# A three-helix minibinder on a bacterial carrier domain

The target is a carrier domain-containing protein from Gammaproteobacteria.

Target sequence: MVNREIVMDYILSCLQDLVKNGVEIKPDSDLVNDLGLESIKVMDLLMMLEDRFDISIPINILLDVKTPAQLMETLLPWLENN

Starting binder sequence: ERERRRKELKRRRLRRLRRKMEKLSKETAERVFDALLAIMRYLRANGIDDDADVADEILEVLLDEAENQ

Folding the sequences together gives this model.
């Protein structure tokens, strides 16, 4: 069963691998401005989520997603249909 | 089924795009990504529906142009 906690925990776990050491990662942290992720790392995050949850994530969601919380909210409807 | 086939094709495209981005310098890759987002913002602001595939197609064009430099 996929729920909000499972999705958020995984997003934060992926970010620990992608973000430089010593940067605090919160659900409301801005992926680019606060966490310093380069575009290629953002694409890596999307690919990790695709693999974990067996979904496809269109790149246009990045217009609406700046934080882990926003990413989770965007993904939940797709996961609930599974 | 149809949804799984469509999902597989889209996942392969994202990975292809990522490989193309890796070939660029960091500076160029960021400029390409910024351009993509600016174009997508313009389309939305003007009431033009952007298909999920349109963003992927735009990115691929930008990456191909950047690779030729």
């Amino acid at each position: 069963m996929v729920n909000r906690e499972i999705v958020m925990d995984y997003i934060l776990s992926c970010l620990q691998d992608l973000v430089k050491n010593g940067v605090e990662i919160k659900p409301d942290s801005d992926l680019v401005n606060d966490l310093g992720l380069e575009s290629i790392k953002v694409m890596d995050l999307l690919m990790m989520l695709e693999d974990r949850f067996d979904i496809s994530i269109p790149i246009n969601i990045l217009l609406d997603v700046k934080t882990p919380a926003q990413l989770m909210e965007t993904l939940l409807p797709w996961l609930e249909n599974n | 089924e149809r949804e799984r086939r469509r999902k597989e094709l889209k996942r392969r495209r994202l990975r292809r795009l990522r490989r193309k981005m890796e070939k660029l310098s960091k500076e160029t890759a960021e400029r390409v990504f910024d351009a993509l987002l600016a174009i997508m913002r313009y389309l939305r602001a003007n009431g033009i529906d952007d298909d999920a595939d349109v963003a992927d197609e735009i990115l691929e064009v930008l990456l191909d142009e950047a690779e030729n430099q």

The structures and the rankings below were all computed by a model; no assay was run, so each outcome is a forecast, not a measurement.

## R41A + I48D

This mutant put alanine in place of R41, on the binder's second helix, and aspartate in place of I48, in the loop before the third. R41 had only grazed the target's L63, and I48 had made no lasting contact with the target. The mutant ranked far worse than the starting design, which remained the working design. The model could not place it reliably on the target, so there are no new contacts to read. The old contacts do not explain so large a drop. Aspartate is charged where isoleucine was greasy, which may have disturbed the binder itself, but the pair cannot be separated.

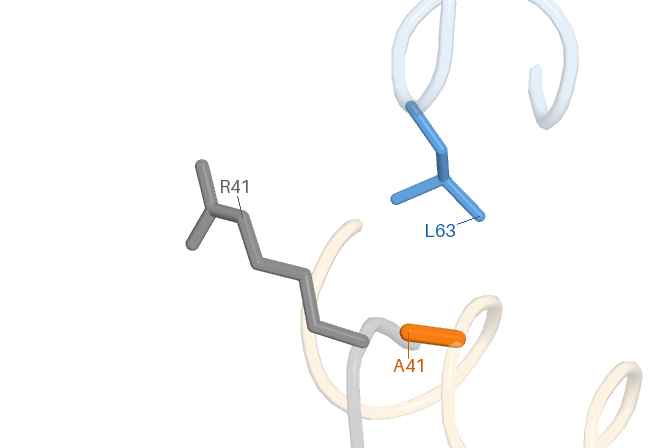
R41A, with the old side chain in gray, the new one in orange and the target's L63 in blue. The close-ups each come from a single predicted structure, whose polar contacts are dashed; the text counts only contacts that most of the models share.

## K7L + R18V + L59M

Two of these replacements fell on the binder's first helix. K7 had formed a salt bridge with the target's D54, hydrogen-bonded to that residue's backbone and lain against D54, I55 and S56. R18 had paired with the target's D44 while covering I40, M43 and M47. L59, on the third helix, had lightly touched the target's M43 and I59. The predicted loss was large, and the starting design stayed in place. Again the model found no dependable arrangement. Leucine and valine carry no charge, so two attractions to target acids were probably forfeited, though the share owed to each replacement is unknown.

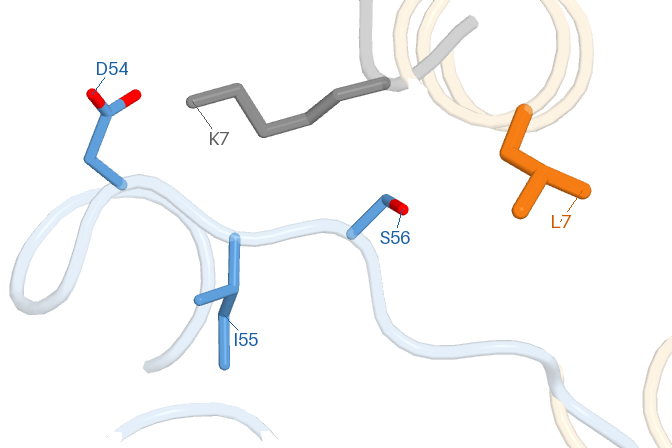
K7L laid onto the earlier design's pose, with the target's D54, I55 and S56.

## K7Q + L17N

Here glutamine replaced K7, the partner of the target's D54, and asparagine replaced L17, also on the first helix, which had brushed the target's M43. Ranked against the unchanged working design, the mutant came out far worse and was set aside. Its position on the target could not be predicted with confidence. Glutamine is polar but neutral, so it cannot keep a salt bridge with D54; asparagine is a poorer match than leucine for a greasy methionine. Either change may have contributed.

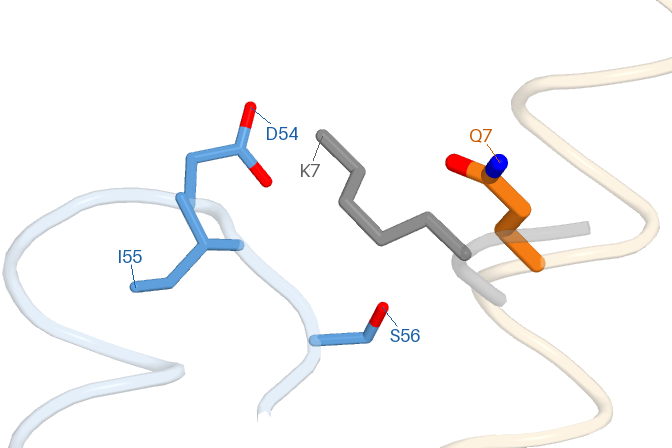
K7Q laid onto the earlier design's pose, with the target's D54, I55 and S56.

## R31S + L43M

Both positions lie on the binder's second helix, and neither R31 nor L43 had held any steady contact with the target. Serine took the first place and methionine the second. The mutant ranked about level with the working design, which was kept. S31 and M43 of the binder made no steady target contact either. With nothing at the interface to lose or gain, the flat result is unsurprising.

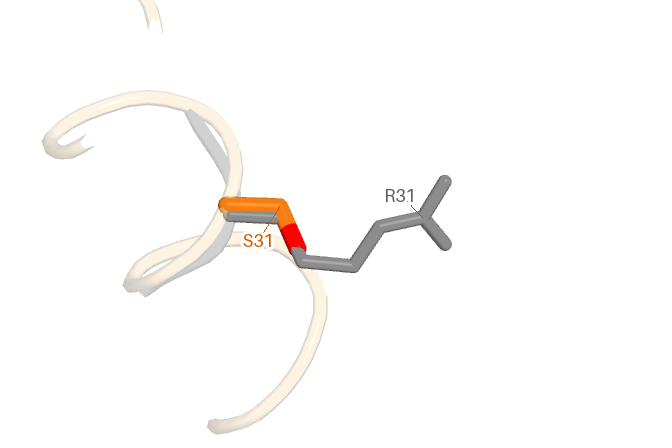
R31S, where no target residue is close enough to be drawn.

## E30D + D56N + I58V

E30, on the second helix, had hydrogen-bonded to the target's S39, both to its side chain and to its backbone, and had packed on S39 and E38. It also sat near E38, an acid like itself. On the third helix, D56 had grazed the target's I59, while I58 had no steady partner there. This mutant ranked better, and all three replacements were carried into the working design.

D30 kept both hydrogen bonds to S39, and the close approach of like charges at E38 was gone. N56 still grazed I59, and V58 remained without a steady contact. Elsewhere, the binder's R11 gained a hydrogen bond to the backbone of E50, L14 gained packing on M43, and the backbone of D50 bonded to N60, while K26 lost its salt bridge with E38. Less repulsion between acids may have helped, but no single replacement can claim the gain.

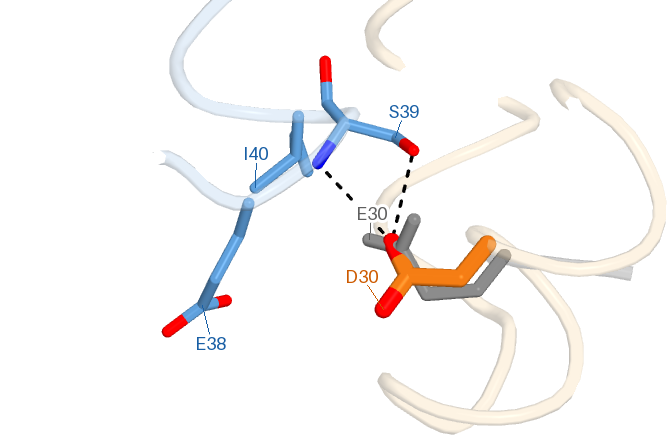
E30D beside the target's E38, S39 and I40.

## E3K + D50L

Lysine replaced E3, near the start of the first helix, where the glutamate had touched nothing steadily on the target. Leucine replaced D50, in the loop before the third helix, whose backbone had hydrogen-bonded to the target's N60. The mutant was predicted to bind more tightly than the working design, and both replacements were kept.

K3 still had no steady partner, and the backbone of L50 preserved the bond to N60. L14 of the binder now reached the target's L46, M40 packed on N60, and R41 hydrogen-bonded to the backbone of L62, while A55 lost its packing on N60. Each replacement removed a negative charge from the binder, which plausibly suits a target surface rich in acids; their separate effects were not tested.

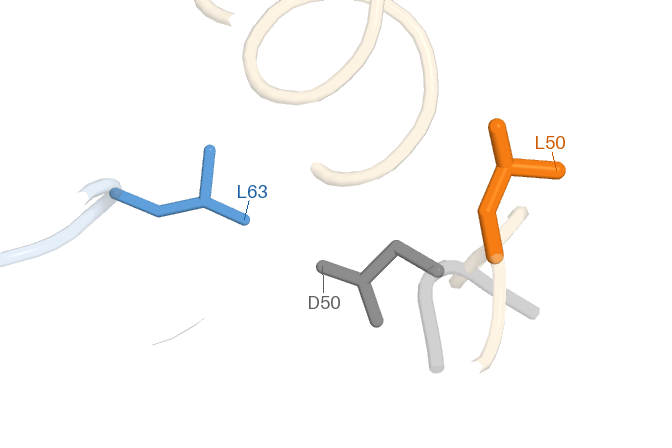
D50L, with the target's L63.

## K7Q + L17N, on the updated design

The same pair was now placed on the updated working design. K7 still had its salt bridge with the target's D54, its hydrogen bond to that residue's backbone, and its packing on D54 and I55; L17 still only brushed M43. The mutant ranked worse, and the working design did not change.

This time a pose could be read. Q7 retained the hydrogen bond to D54's backbone and lay against I55 and S56, but the salt bridge had vanished. N17 grazed M43 much as leucine had. Nearby, the binder's K10 lost S56, and L14 lost M43 and L46. Losing the charge pair at D54 is a likely part of the cost.

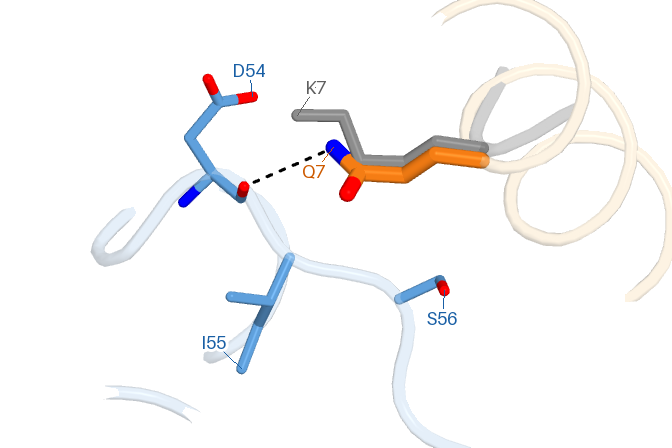
K7Q with the target's D54, I55 and S56.

## F33R + L37F + L59N

F33 and L37 sit on the second helix, and both had packed on the target's L62; F33 also covered S39 and M43. L59, on the third helix, had lightly touched I59 of the target. Arginine, phenylalanine and asparagine took their places in that order. A large predicted loss followed, and none of the three was adopted. The model could not settle on a pose. Arginine's charge is a poor substitute for phenylalanine against greasy M43 and L62, which may account for some of the drop, with the other two changes unresolved.

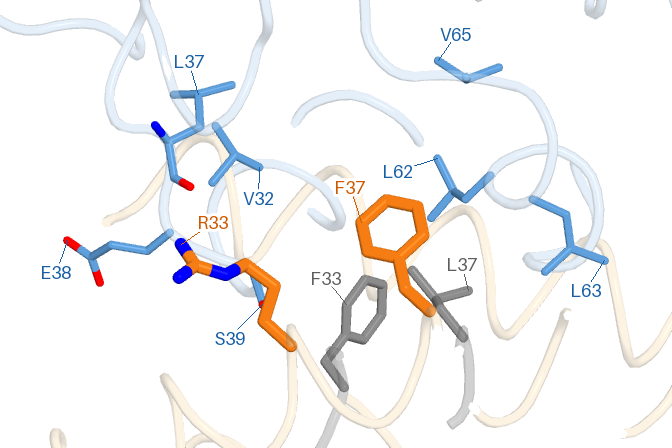
F33R and L37F laid onto the earlier design's pose, among target residues including S39, L62 and L63.

## K7N + A55K

Asparagine replaced K7, with its salt bridge and hydrogen bond at the target's D54. Lysine replaced A55, a small third-helix residue packed on the target's I59. The mutant ranked far worse, leaving the working design as it was.

N7 kept only packing, on I55 and S56. K55 hydrogen-bonded to the target's N60 and lay against it. The binder's R4 formed a new salt bridge with D54, yet L14 lost L46, R18 lost M43 and M40 lost N60. Asparagine is shorter than lysine and uncharged, so the loss at D54 probably mattered, but the bulkier, charged residue at 55 may have done harm too.

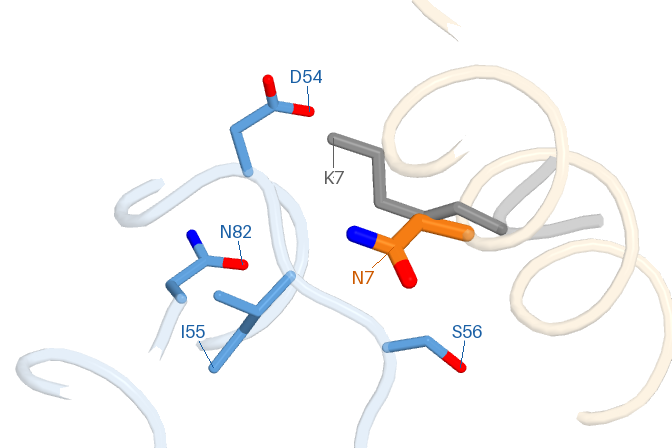
K7N with the target's D54, I55, S56 and N82.

## F33N + A55S

This mutant exchanged F33, which had packed on the target's S39, M43 and L62, for asparagine, and A55, which had rested on I59, for serine. It was predicted to bind much more weakly, and the working design stood. N33 touched only S39, having given up both M43 and L62. S55 kept I59 and added N60. The binder's L14 also lost M43 and L46, and K10 lost S56, while L37 gained L63. A small polar side chain probably cannot replace the greasy surface of phenylalanine, although serine's part remains untested.

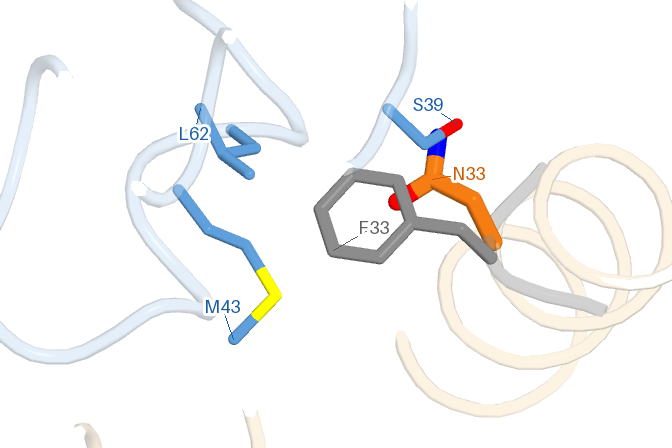
F33N with the target's S39, M43 and L62.

## R11H + L50Y

R11, on the first helix, had formed salt bridges with two target acids, D51 and D54, and packed on E50, I55 and S56. Histidine replaced it. In the loop, tyrosine replaced L50, whose backbone had bonded to the target's N60. The mutant ranked far worse and was not retained.

H11 packed on E50, D54 and I55 and hydrogen-bonded to I55's backbone, but neither salt bridge survived. Y50 packed on N60 without the former backbone bond. F33 and L36 of the binder both gained I59, which did not make up the difference. Histidine is smaller than arginine and often neutral, a probable handicap beside two acids.

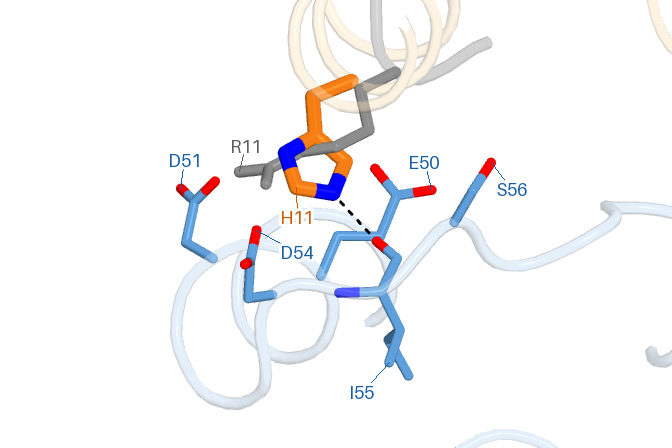
R11H with the target's E50, D51, D54, I55 and S56.

## F33Y + L50V

Tyrosine now replaced F33, the residue packed on the target's S39, M43 and L62, and valine replaced L50, whose backbone bonded to N60. The ranking was about the same, so the working design was kept. Y33 held S39 and L62 but exchanged M43 for V42. V50 kept the backbone bond and added packing on L63. The binder's L14 lost M43 and L46, while A55 gained N60. Tyrosine is still a large aromatic residue, which may be why the swap cost so little.

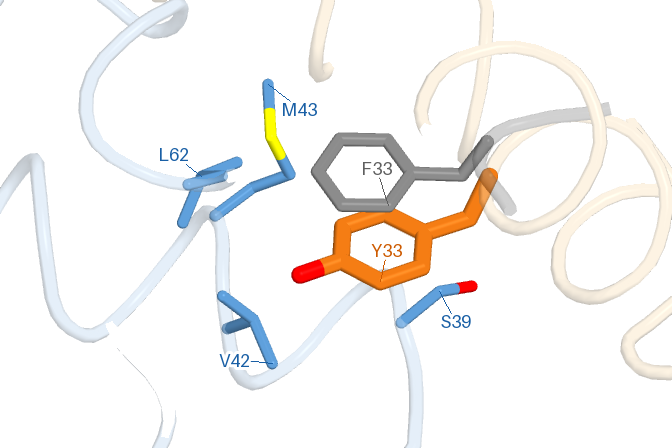
F33Y with the target's S39, V42, M43 and L62.

## R11K + L14I + D30Y

Lysine replaced R11, the partner of the target's D51 and D54; isoleucine replaced L14, which had packed on M43, L46 and M47; and tyrosine replaced D30, which had hydrogen-bonded to S39's side chain and backbone. The predicted loss was large, and all three were dropped. No trustworthy pose emerged. R11K preserved the charge and L14I the greasy character, whereas D30Y exchanged a small acid for a bulky aromatic. That makes D30Y a reasonable suspect, not a proven one.

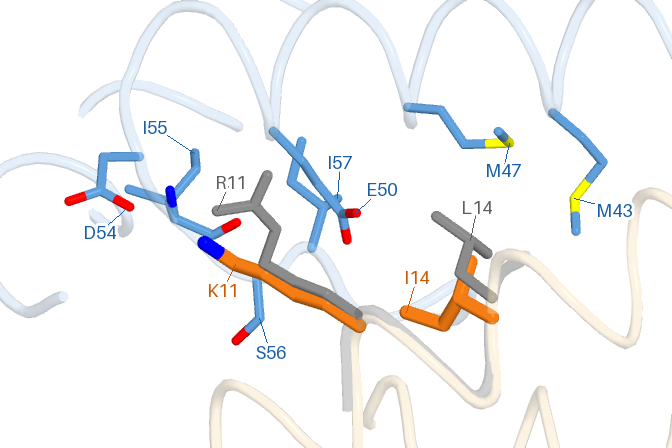
R11K and L14I laid onto the earlier design's pose, near target residues including M47, E50 and D54.

## R15F + D30Q + F33Y

R15, on the first helix, had formed salt bridges with the target's E50 and D51 while packing on M47. D30 had bonded to S39, and F33 had covered S39, M43 and L62. Phenylalanine, glutamine and tyrosine replaced them. The mutant ranked far worse, and the working design carried on.

F15 kept M47 but neither acid. Q30 retained both hydrogen bonds to S39, and Y33 held S39 and L62. The binder's K7 also lost its salt bridge with D54, and R11 its own with D51. Since F33Y had been tolerated beside L50V, the lost charge at position 15 is a likelier contributor, though D30Q is not cleared.

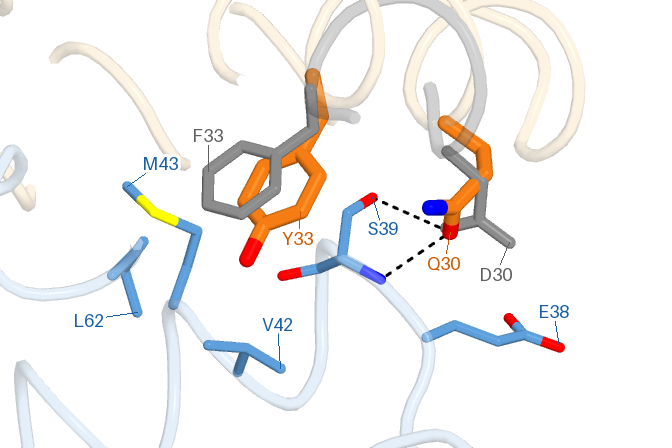
F33Y and D30Q with the target's E38, S39, V42, M43 and L62.

## K7N + M21L + R41M

Asparagine again replaced K7 and its contacts with the target's D54. Leucine replaced M21, a first-helix residue packed on S39, I40 and M43, and methionine replaced R41, which now hydrogen-bonded to the backbones of L62 and L63 and packed on L63. The mutant ranked far worse and was discarded.

N7 merely brushed D54 and S56. L21 kept all three of methionine's contacts, while M41 was left with a slight touch on L63. Two polar anchors were therefore lost together, a plausible cause that cannot be divided between them.

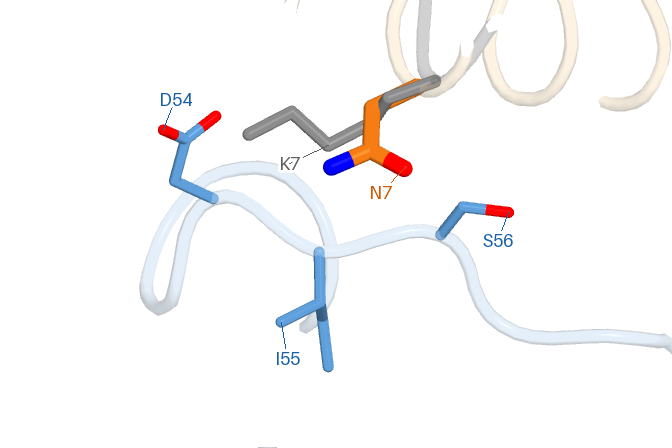
K7N with the target's D54, I55 and S56.

## R11M + M21R

This mutant moved arginine's chemistry along the first helix: methionine replaced R11, which had paired with the target's D51 and D54, and arginine replaced M21, which had packed on S39, I40 and M43. It was predicted to bind far more weakly, so the working design held.

The whole binder shifted on the target. M11 only grazed I55 and S56. R21 formed a salt bridge with D44 and packed on I40 and M47, and the binder's R18 turned to D51. L14 lost M43 and L46, and D30 came close to the like-charged E38. The new ion pairs evidently did not compensate; removing the charge at position 11 may be one reason.

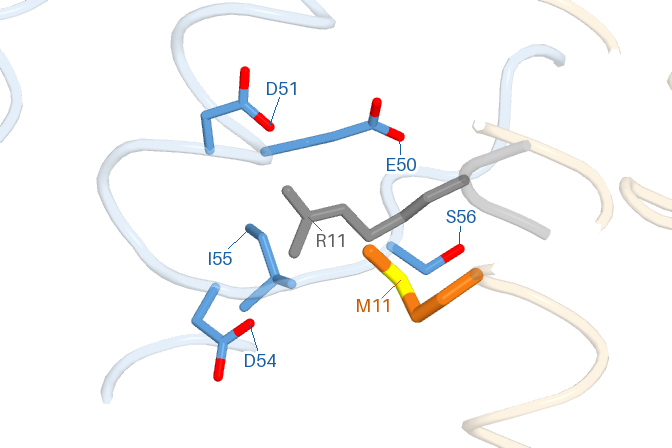
R11M with the target's E50, D51, D54, I55 and S56.

## K7T + L14I

Threonine replaced K7, the salt-bridge partner of the target's D54, and isoleucine replaced L14, packed on M43, L46 and M47. The mutant ranked worse, and the working design was left unchanged. T7 barely reached S56, whereas I14 kept all of leucine's contacts and added I57. Elsewhere, R15 lost its salt bridge with E50, L37 its packing on L62, and R41 its hydrogen bond to L62's backbone. Threonine is short and uncharged, so the missing link to D54 is the more probable weakness.

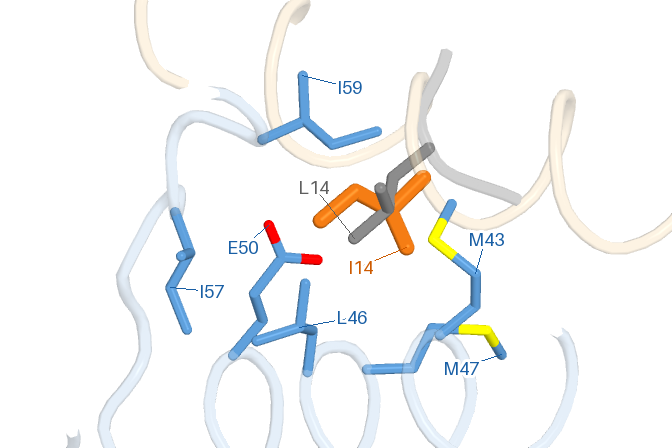
L14I with the target's M43, L46, M47, E50, I57 and I59.

## The design that remained

The best design overall was the one carrying E3K, E30D, D50L, D56N and I58V, which ranked better than the start.

Final binder sequence: ERKRRRKELKRRRLRRLRRKMEKLSKETADRVFDALLAIMRYLRANGIDLDADVANEVLEVLLDEAENQ

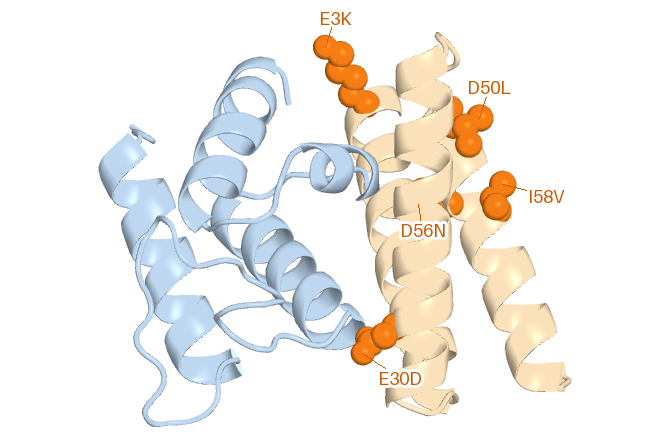
The whole final complex, with the target in pale blue, the binder in pale orange and the side chains that differ from the start as orange spheres.

## What this target wants from a binder

The predictions favor a positively charged first helix facing the target's acids. Position 7 should be lysine, beside D54: leucine, glutamine, asparagine and threonine all appeared in mutants that ranked lower, though always with other changes. Position 11 should be arginine, near D51 and D54; histidine, methionine and even lysine came with large losses, the lysine in a crowded trio. Arginines at 15 and 18, facing E50, D51 and D44, look worth keeping on thinner evidence.

Between these charges, the target's M43, L46, M47 and L62 call for greasy side chains. Position 33 wants a large aromatic: phenylalanine served, tyrosine was tolerated in one pairing, and arginine and asparagine accompanied large losses. Leucine at 14 is the safe choice, since isoleucine kept its contacts but was never tested alone.

At position 30, a short acid that bonds to S39 was part of a gain, while glutamine and tyrosine appeared only in failing combinations. Arginine at 41 is also favored over alanine or methionine, with the same caution. In the loop, position 50 accepted leucine or valine, and its backbone bond to N60 was kept in both.

The things to avoid are neutral residues opposite the target's acids, polar or charged ones over its greasy patch, and needless negative charge on the binder. Positions without steady target contact, such as 31 and 43, seem freer to vary, but I48D is a reminder that lack of contact does not guarantee tolerance.